# Mutations in a Minibinder Against a DUF1499 Domain-Containing Protein

The target is a DUF1499 domain-containing protein from a Leptospiraceae bacterium.

Target sequence: MKRGIIFGLLLLLTTLSCNRKSQKSLMITEGVFSPCPKSPNCISSQEKKEDKEHYIEAIVYSSSREDAQKKMIVTLQKLPRVKLVKKTDNYLHAEFTTLLMRYVDDVEFYFPENNKLIHIRSASRVGYSDLGKNRSRMKEIKQLFEKE

Starting minibinder sequence: DEFSMEEFEEDFEKLKDFFKDLFGEDDEVQEEIRDHFLSIAKRDIKAYKKLLSKMSELRSLWQKAKDDSDDDDEDIDKIIFINAFKLIIKAYQ

Predicted complex (target, then binder):
């Protein structure tokens, strides 16, 4: 590639604004997800039902909690670019990575001991709007989970 | 300045061939590119207009690089331009 083109690229790139955002670590504390930020790229079943931007219904199941967790792991493995990064007896954390930019969306599942609900959270680490992708992903996961 | 889906489609259409040339015609890749542009446009129309301007400059540089390079060099140049594309997207998100 010629020096003039390299210079043009350098000039173009040096005129960009720097946009660096630190990502907070996810933390579940005693069965409670981190709250969603104000941005419309987060959904959680633990948000207020009236907050239609951030609320999504938990998933209902009828099996044992152990079987529901195993079934959720199988369900996640059917989806592209997913990595299970944490598993405990009542909690799953998966990372979904976008194809081109390799951005990470964090998906969490909490299985309370005292009811047959799977609490869910899906949040993008970067950007402002996800164009409803976090919600659409969780609806697809629910449908696949229920088919098993 | 306010968001218009019709204006967005017209603007994005002008760059589609460049994105296909740089990234290939995979529908999932092209949809991801479009989604980044649309997300920025809906958030901040001024940032989106700057994004369009920077991408048009990148397209012009890419065409010059293609005109000046061998086929073997084109693959290396694509990597450089793909990374430049990603830096531009990150700057306006």
């Amino acid at each position: 590639m010629k020096r003039g083109i390299i210079f043009g690229l350098l000039l173009l790139l040096t005129t960009l604004s720097c946009n660096r955002k630190s990502q907070k670590s996810l933390m579940i504390t005693e069965g409670v997800f981190s709250p969603c930020p104000k941005s419309p790229n987060c959904i959680s079943s633990q948000e207020k039902k009236e907050d239609k931007e951030h609320y999504i219904e938990a998933i209902v199941y009828s099996s044992s909690r152990e079987d529901a967790q195993k079934k959720m792991i199988v369900t996640l493995q059917k989806l592209p670019r997913v990595k299970l990064v944490k598993k405990t007896d009542n909690y799953l954390h998966a990372e979904f990575t976008t194809l081109l930019m390799r951005y990470v969306d964090d998906v969490e599942f909490y299985f309370p001991e005292n009811n047959k609900l799977i609490h869910i959270r899906s949040a993008s680490r970067v950007g402002y709007s996800d164009l409803g992708k976090n919600r659409s992903r969780m609806k697809e996961i629910k449908q696949l989970f229920e088919k098993e | 300045d306010e968001f218009s889906m019709e204006e967005f489609e017209e603007d994005f259409e002008k760059l589609k061939d460049f994105f296909k040339d740089l990234f290939g015609e995979d529908d999932e890749v092209q949809e991801e590119i479009r989604d980044h542009f649309l997300s920025i446009a809906k958030r901040d129309i001024k940032a989106y207009k700057k994004l369009l301007s920077k991408m048009s400059e990148l397209r012009s540089l890419w065409q010059k690089a293609k005109d000046d390079s061998d086929d073997d060099d084109e693959d290396i140049d694509k990597i450089i331009f793909i990374n430049a594309f990603k830096l531009i997207i990150k700057a306006y998100q």

Every structure and every ranking below is a computed prediction of interface quality; none has been tested in the laboratory.

## I33L + H36W

What happens when two neighbouring positions on the binder's helix 2 change together, I33 to leucine and H36 to tryptophan?

Result: The mutant ranks far lower than the starting design, which stays the best design so far. In that design, the binder's I33 rests against the target's L100, while H36 touches the target's M101 and Y103. The model finds no reliable placement for the mutant, so its contacts cannot be compared. Tryptophan is much bulkier than histidine, and crowding may be part of the problem, but the pair leaves the two mutations unseparated.

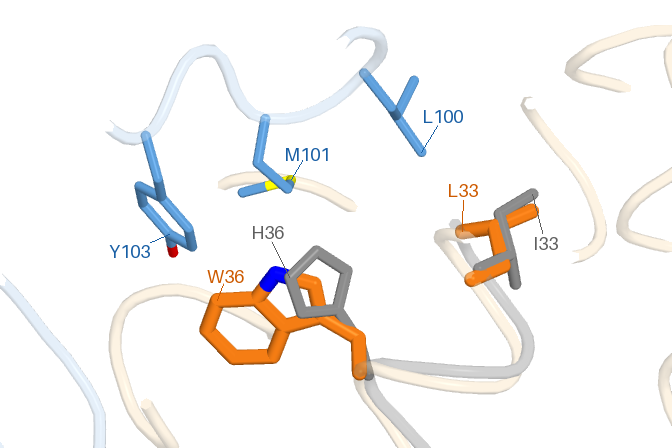
Close-up of I33L and H36W, with the old side chains in gray, the new ones in orange and the target's L100, M101 and Y103 in blue. Each close-up shows one of several predicted models, with close polar atoms joined by dashes; the text counts only contacts that most of the models share.

## E32Y + F85W

Can helix 2 take a tyrosine at E32 while helix 4 takes a tryptophan at F85?

Result: By the model, this mutant is much less likely to bind, and the best design so far is unchanged. The binder's E32 side chain hydrogen-bonds to the target's T98 and to the backbone of L99, L100 and M101. F85 has only a marginal contact with L100. Again the mutant gets no trustworthy pose. Tyrosine lacks glutamate's negative charge and probably cannot replace that set of hydrogen bonds, though F85W may also contribute.

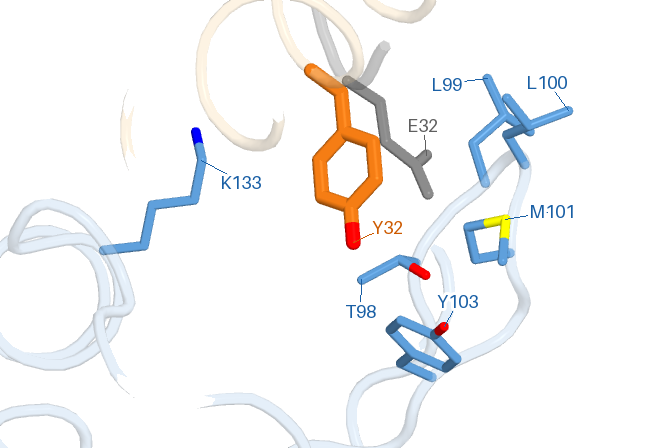
Close-up of E32Y, laid onto the earlier design's pose, with the target's T98, L99, L100, M101, Y103 and K133.

## I33M + R43V

How does helix 2 respond to methionine at I33 and valine at R43?

Result: The mutant is predicted to bind more weakly, so it is not carried forward. M33 keeps the contact with the target's L100 and adds M101, and V43 still touches Y128, as R43 does. The losses are elsewhere: the binder's H36 no longer meets M101, and the S39 side chain gives up its hydrogen bond to the backbone of S129, though it still touches that residue. A new backbone-to-backbone hydrogen bond between the binder's A91 and the target's N19 does not make up the difference. Perhaps the flexible methionine disturbs its neighbours, but the pair does not show which mutation is responsible.

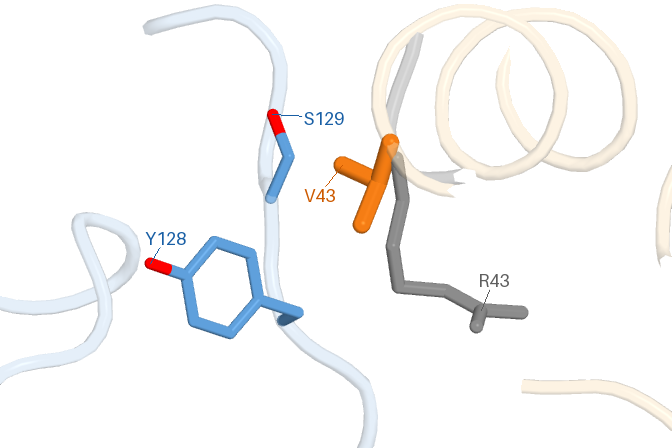
Close-up of R43V with the target's Y128 and S129.

## Y92Q

Near the end of helix 4, does glutamine serve as well as tyrosine at position 92?

Result: It ranks lower, and the best design so far stays in place. The binder's Y92 lies against the target's L16, whereas Q92 makes no lasting contact with the target. The binder's D35 also loses its contact with K133. Since this mutation is tested alone, the drop belongs to it. A likely reason is that polar glutamine is a poorer partner for a leucine than a large aromatic ring.

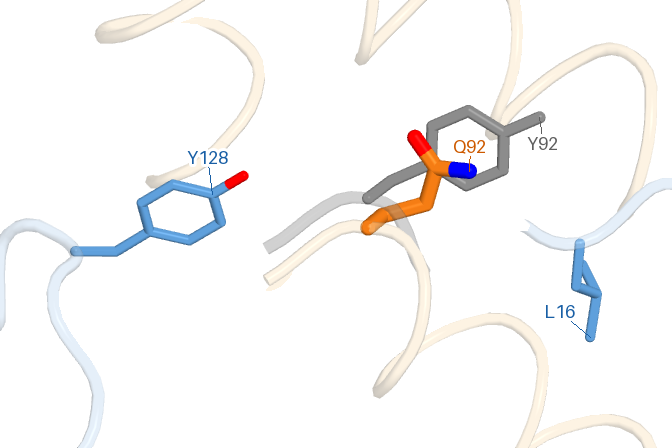
Close-up of Y92Q with the target's L16 and Y128.

## K54R

On helix 3, is arginine interchangeable with lysine at position 54?

Result: The ranking is essentially level, and the mutation is not adopted. K54 touches the target's L12 and L16 and hydrogen-bonds to T15; R54 keeps only L12. The positive charge is preserved, which may help to explain the tolerance. The lost contacts evidently cost little in the prediction.

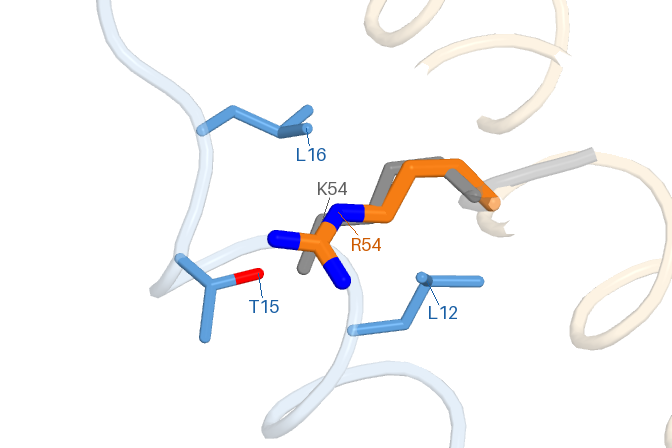
Close-up of K54R with the target's L12, T15 and L16.

## R43K

What does lysine do at position 43 on helix 2, with nothing else altered?

Result: This mutant ranks higher and becomes the best design so far. Both the old arginine and the new lysine touch the target's Y128, and both are positively charged. The listed contacts therefore do not explain the gain, although it can be credited to this single mutation.

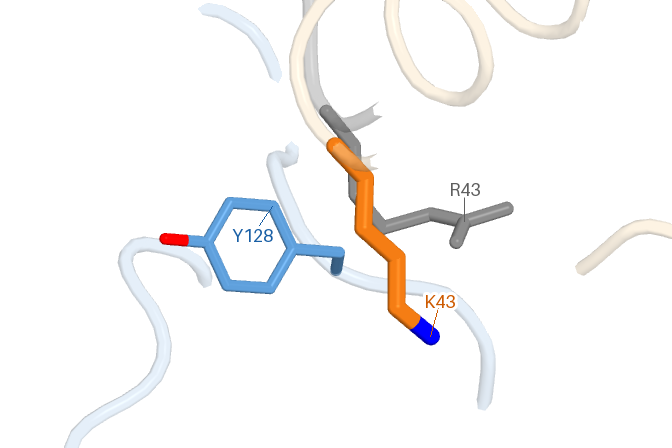
Close-up of R43K with the target's Y128.

## E57Q

Does the negative charge at E57, on helix 3, matter?

Result: Apparently not much: the mutant is predicted to bind about as well as before, and the best design so far is kept. E57 and Q57 both touch the target's L12. Glutamine is close to glutamate in size but uncharged, and L12 offers no charge to pair with, which would fit the neutral outcome.

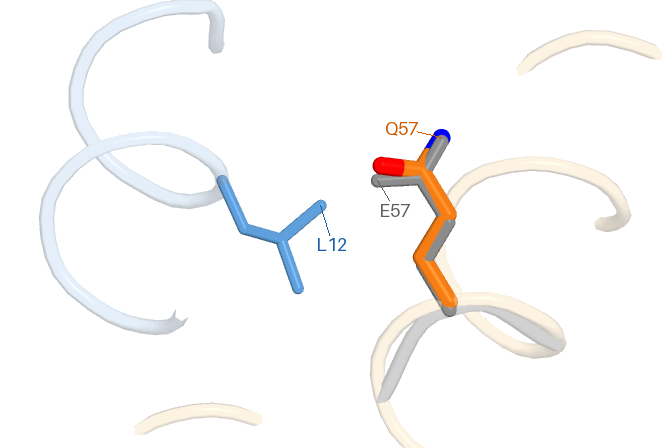
Close-up of E57Q with the target's L12.

## F23Y + L61M

What if helix 1 gains a tyrosine at F23 and helix 3 a methionine at L61?

Result: The pair is predicted to destabilize the complex strongly, and it is dropped. Y23 still meets the target's L100, and M61 keeps G8 and L9 while adding L12. Meanwhile, the binder's V29 loses its contact with L100, and the K86 side chain loses a hydrogen bond to the backbone of L100. Tyrosine's polar hydroxyl may sit poorly near a leucine, but the direct contacts do not account for so large a fall, and the two mutations cannot be told apart.

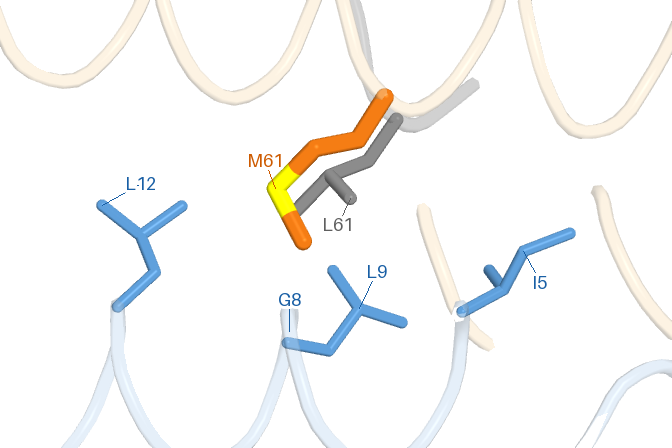
Close-up of L61M with the target's I5, G8, L9 and L12.

## F23L + A91S

Can helix 1 accept a smaller leucine at F23 while helix 4 carries serine at A91?

Result: Yes, by the model: the mutant ranks higher and is the new best design so far. L23 has a slighter contact with the target's L100 than F23 had, and S91 touches L16 just as A91 did. Neither change in contact explains the improvement. Both replacements are modest in size, but the credit stays with the pair.

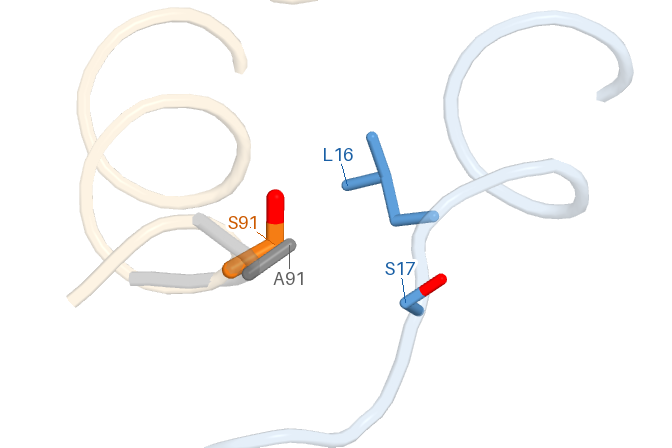
Close-up of A91S with the target's L16 and S17.

## E32K + D68E

What follows from reversing the charge at E32 on helix 2 while lengthening the acidic side chain at D68 on helix 3?

Result: The mutant falls far down the ranking, leaving the best design so far untouched. E32 holds its hydrogen bonds to the target's T98 and to the backbone of L99, L100 and M101; D68 forms a salt bridge with K2 and also touches I5. No dependable pose emerges for the mutant. Lysine swaps a negative charge for a positive one, so it probably cannot stand in for E32. D68E keeps its charge, yet its share of the loss remains unknown.

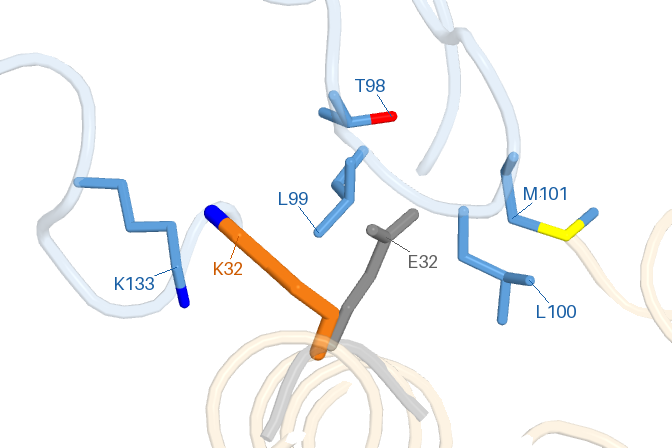
Close-up of E32K, laid onto the earlier design's pose, with the target's T98, L99, L100, M101 and K133.

## K90R

Does helix 4 distinguish lysine from arginine at position 90?

Result: Hardly at all; the prediction is about the same, and K90 is retained. Either side chain touches the target's M101 and Y103. With charge and contacts both conserved, a neutral result is unsurprising.

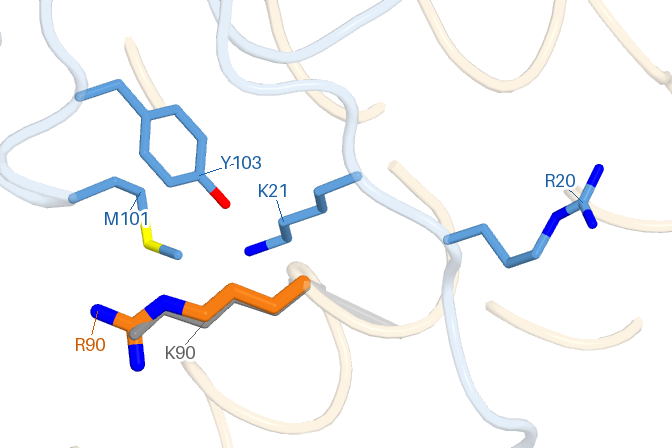
Close-up of K90R with the target's R20, K21, M101 and Y103.

## L87W + S91Y

Would two large aromatic side chains on helix 4, tryptophan at L87 and tyrosine at S91, improve the fit?

Result: No, the mutant is less likely to bind, by the model, and is left behind. W87 still meets the target's L13, and Y91 still meets L16, as the smaller residues did. The binder's K54, however, loses its contact with L16. The added bulk may crowd this region, though the test does not say which residue does the harm.

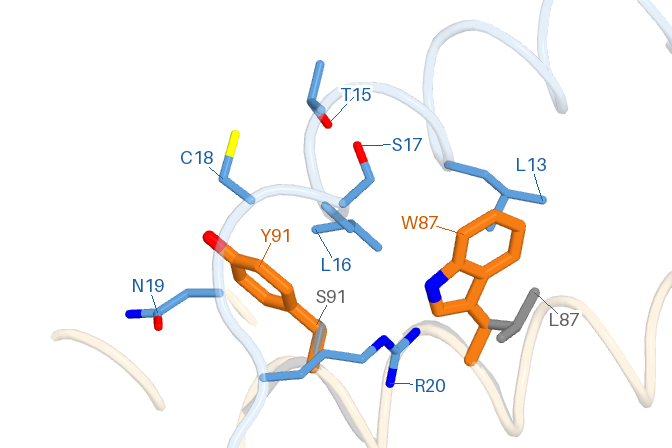
Close-up of L87W and S91Y with the target's L13, T15, L16, S17, C18, N19 and R20.

## K42L + I76D

What is the effect of a nonpolar leucine at K42 on helix 2, combined with an acidic aspartate at I76 on helix 4?

Result: The complex is predicted to be more stable, and this mutant becomes the best design so far. K42 touches the target's L131, while L42 turns to Y128 instead. Position 76 has no lasting target contact before or after. Leucine plausibly suits the aromatic ring of Y128, but I76D could also help within the binder itself, so the gain is shared.

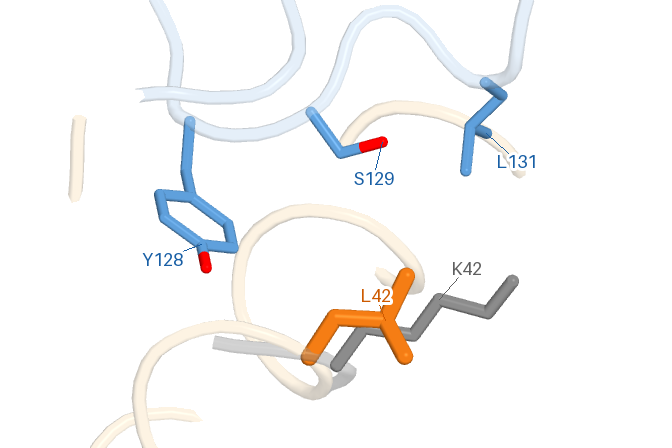
Close-up of K42L with the target's Y128, S129 and L131.

## S39Q + L42K

Can helix 2 take a longer glutamine at S39 while position 42 returns to lysine?

Result: The mutant ranks far lower and is rejected. The S39 side chain hydrogen-bonds to the backbone of the target's Y128 and S129; Q39 touches S129 and L131 but loses those bonds. K42 leaves Y128 for L131, and the binder's Q93 loses V126. The longer glutamine may fit less well where small serine bonds to the loop, but L42K changes at the same time.

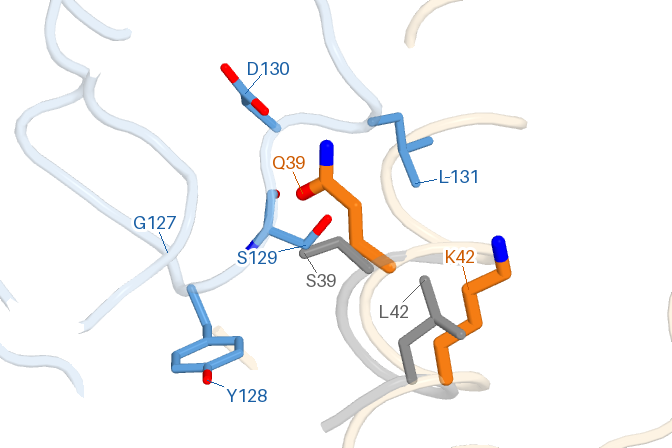
Close-up of S39Q and L42K with the target's G127, Y128, S129, D130 and L131.

## K43R + Y92L

How does the complex fare with arginine back at position 43 and leucine at Y92?

Result: It is predicted to bind more weakly, so the best design so far stands. R43 still touches the target's Y128 but now comes close to R20, another positive charge. Y92 has only a faint contact with N19 in this design, and L92 has no steady one. The binder's S39 also loses its contact with S129. Repulsion between the two arginines may contribute, without being proven as the cause.

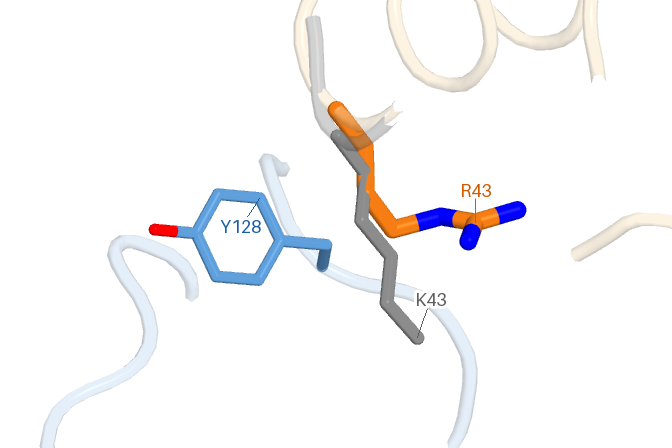
Close-up of K43R with the target's Y128.

## The final design

The design left standing combines R43K, F23L, A91S, K42L and I76D. It ranks far higher than the starting design, and its predicted interface is confident.

Final minibinder sequence: DEFSMEEFEEDFEKLKDFFKDLLGEDDEVQEEIRDHFLSIALKDIKAYKKLLSKMSELRSLWQKAKDDSDDDDEDDDKIIFINAFKLIIKSYQ

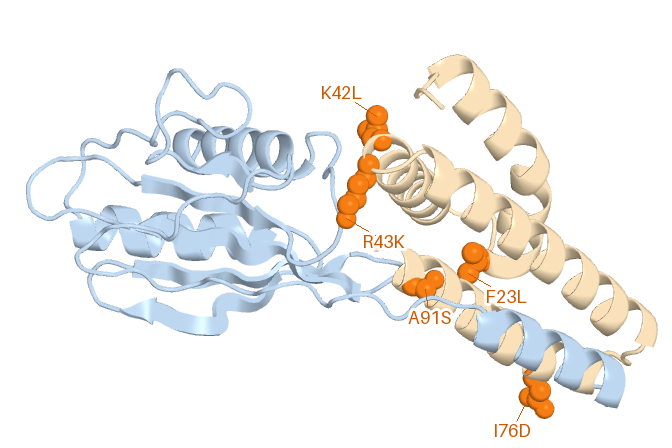
The whole final complex, with the target in pale blue, the binder in pale orange and the side chains that differ from the start as orange spheres.

## What this target wants from a binder

The predictions favor a binder that matches two kinds of surface. Along the target's leading helix, I5, L9, L12, L13 and L16 call for nonpolar partners, supplied in the final design by L58, L61, A65, F81, A84, L87 and I88. At its strands and loops, the binder needs well-placed polar groups as well.

E32 looks like the residue to protect: both mutants that replace it fall far, although each carries a second mutation. S39 appears best kept small and able to hydrogen-bond to the loop backbone at Y128 and S129. The salt bridges from E28 to R81, D35 to K133 and D68 to K2 suggest keeping acidic residues there, but no mutation tests them cleanly.

Position 43 favors lysine over arginine, a preference isolated once and consistent with the later paired reversal. Leucine at 42 and at 23 belongs to improved pairs, so both are promising rather than proven. Tyrosine at 92 is worth keeping: glutamine alone lowers the ranking, and leucine does so in company. Positions 54 and 90 tolerate either lysine or arginine, and 57 accepts glutamine.

It seems wise to avoid charge reversal at E32, and to be wary of extra bulk at H36, L87 and S91, where the evidence comes only from pairs. Keeping a contact is no guarantee either: several mutants hold their direct contacts and still rank lower.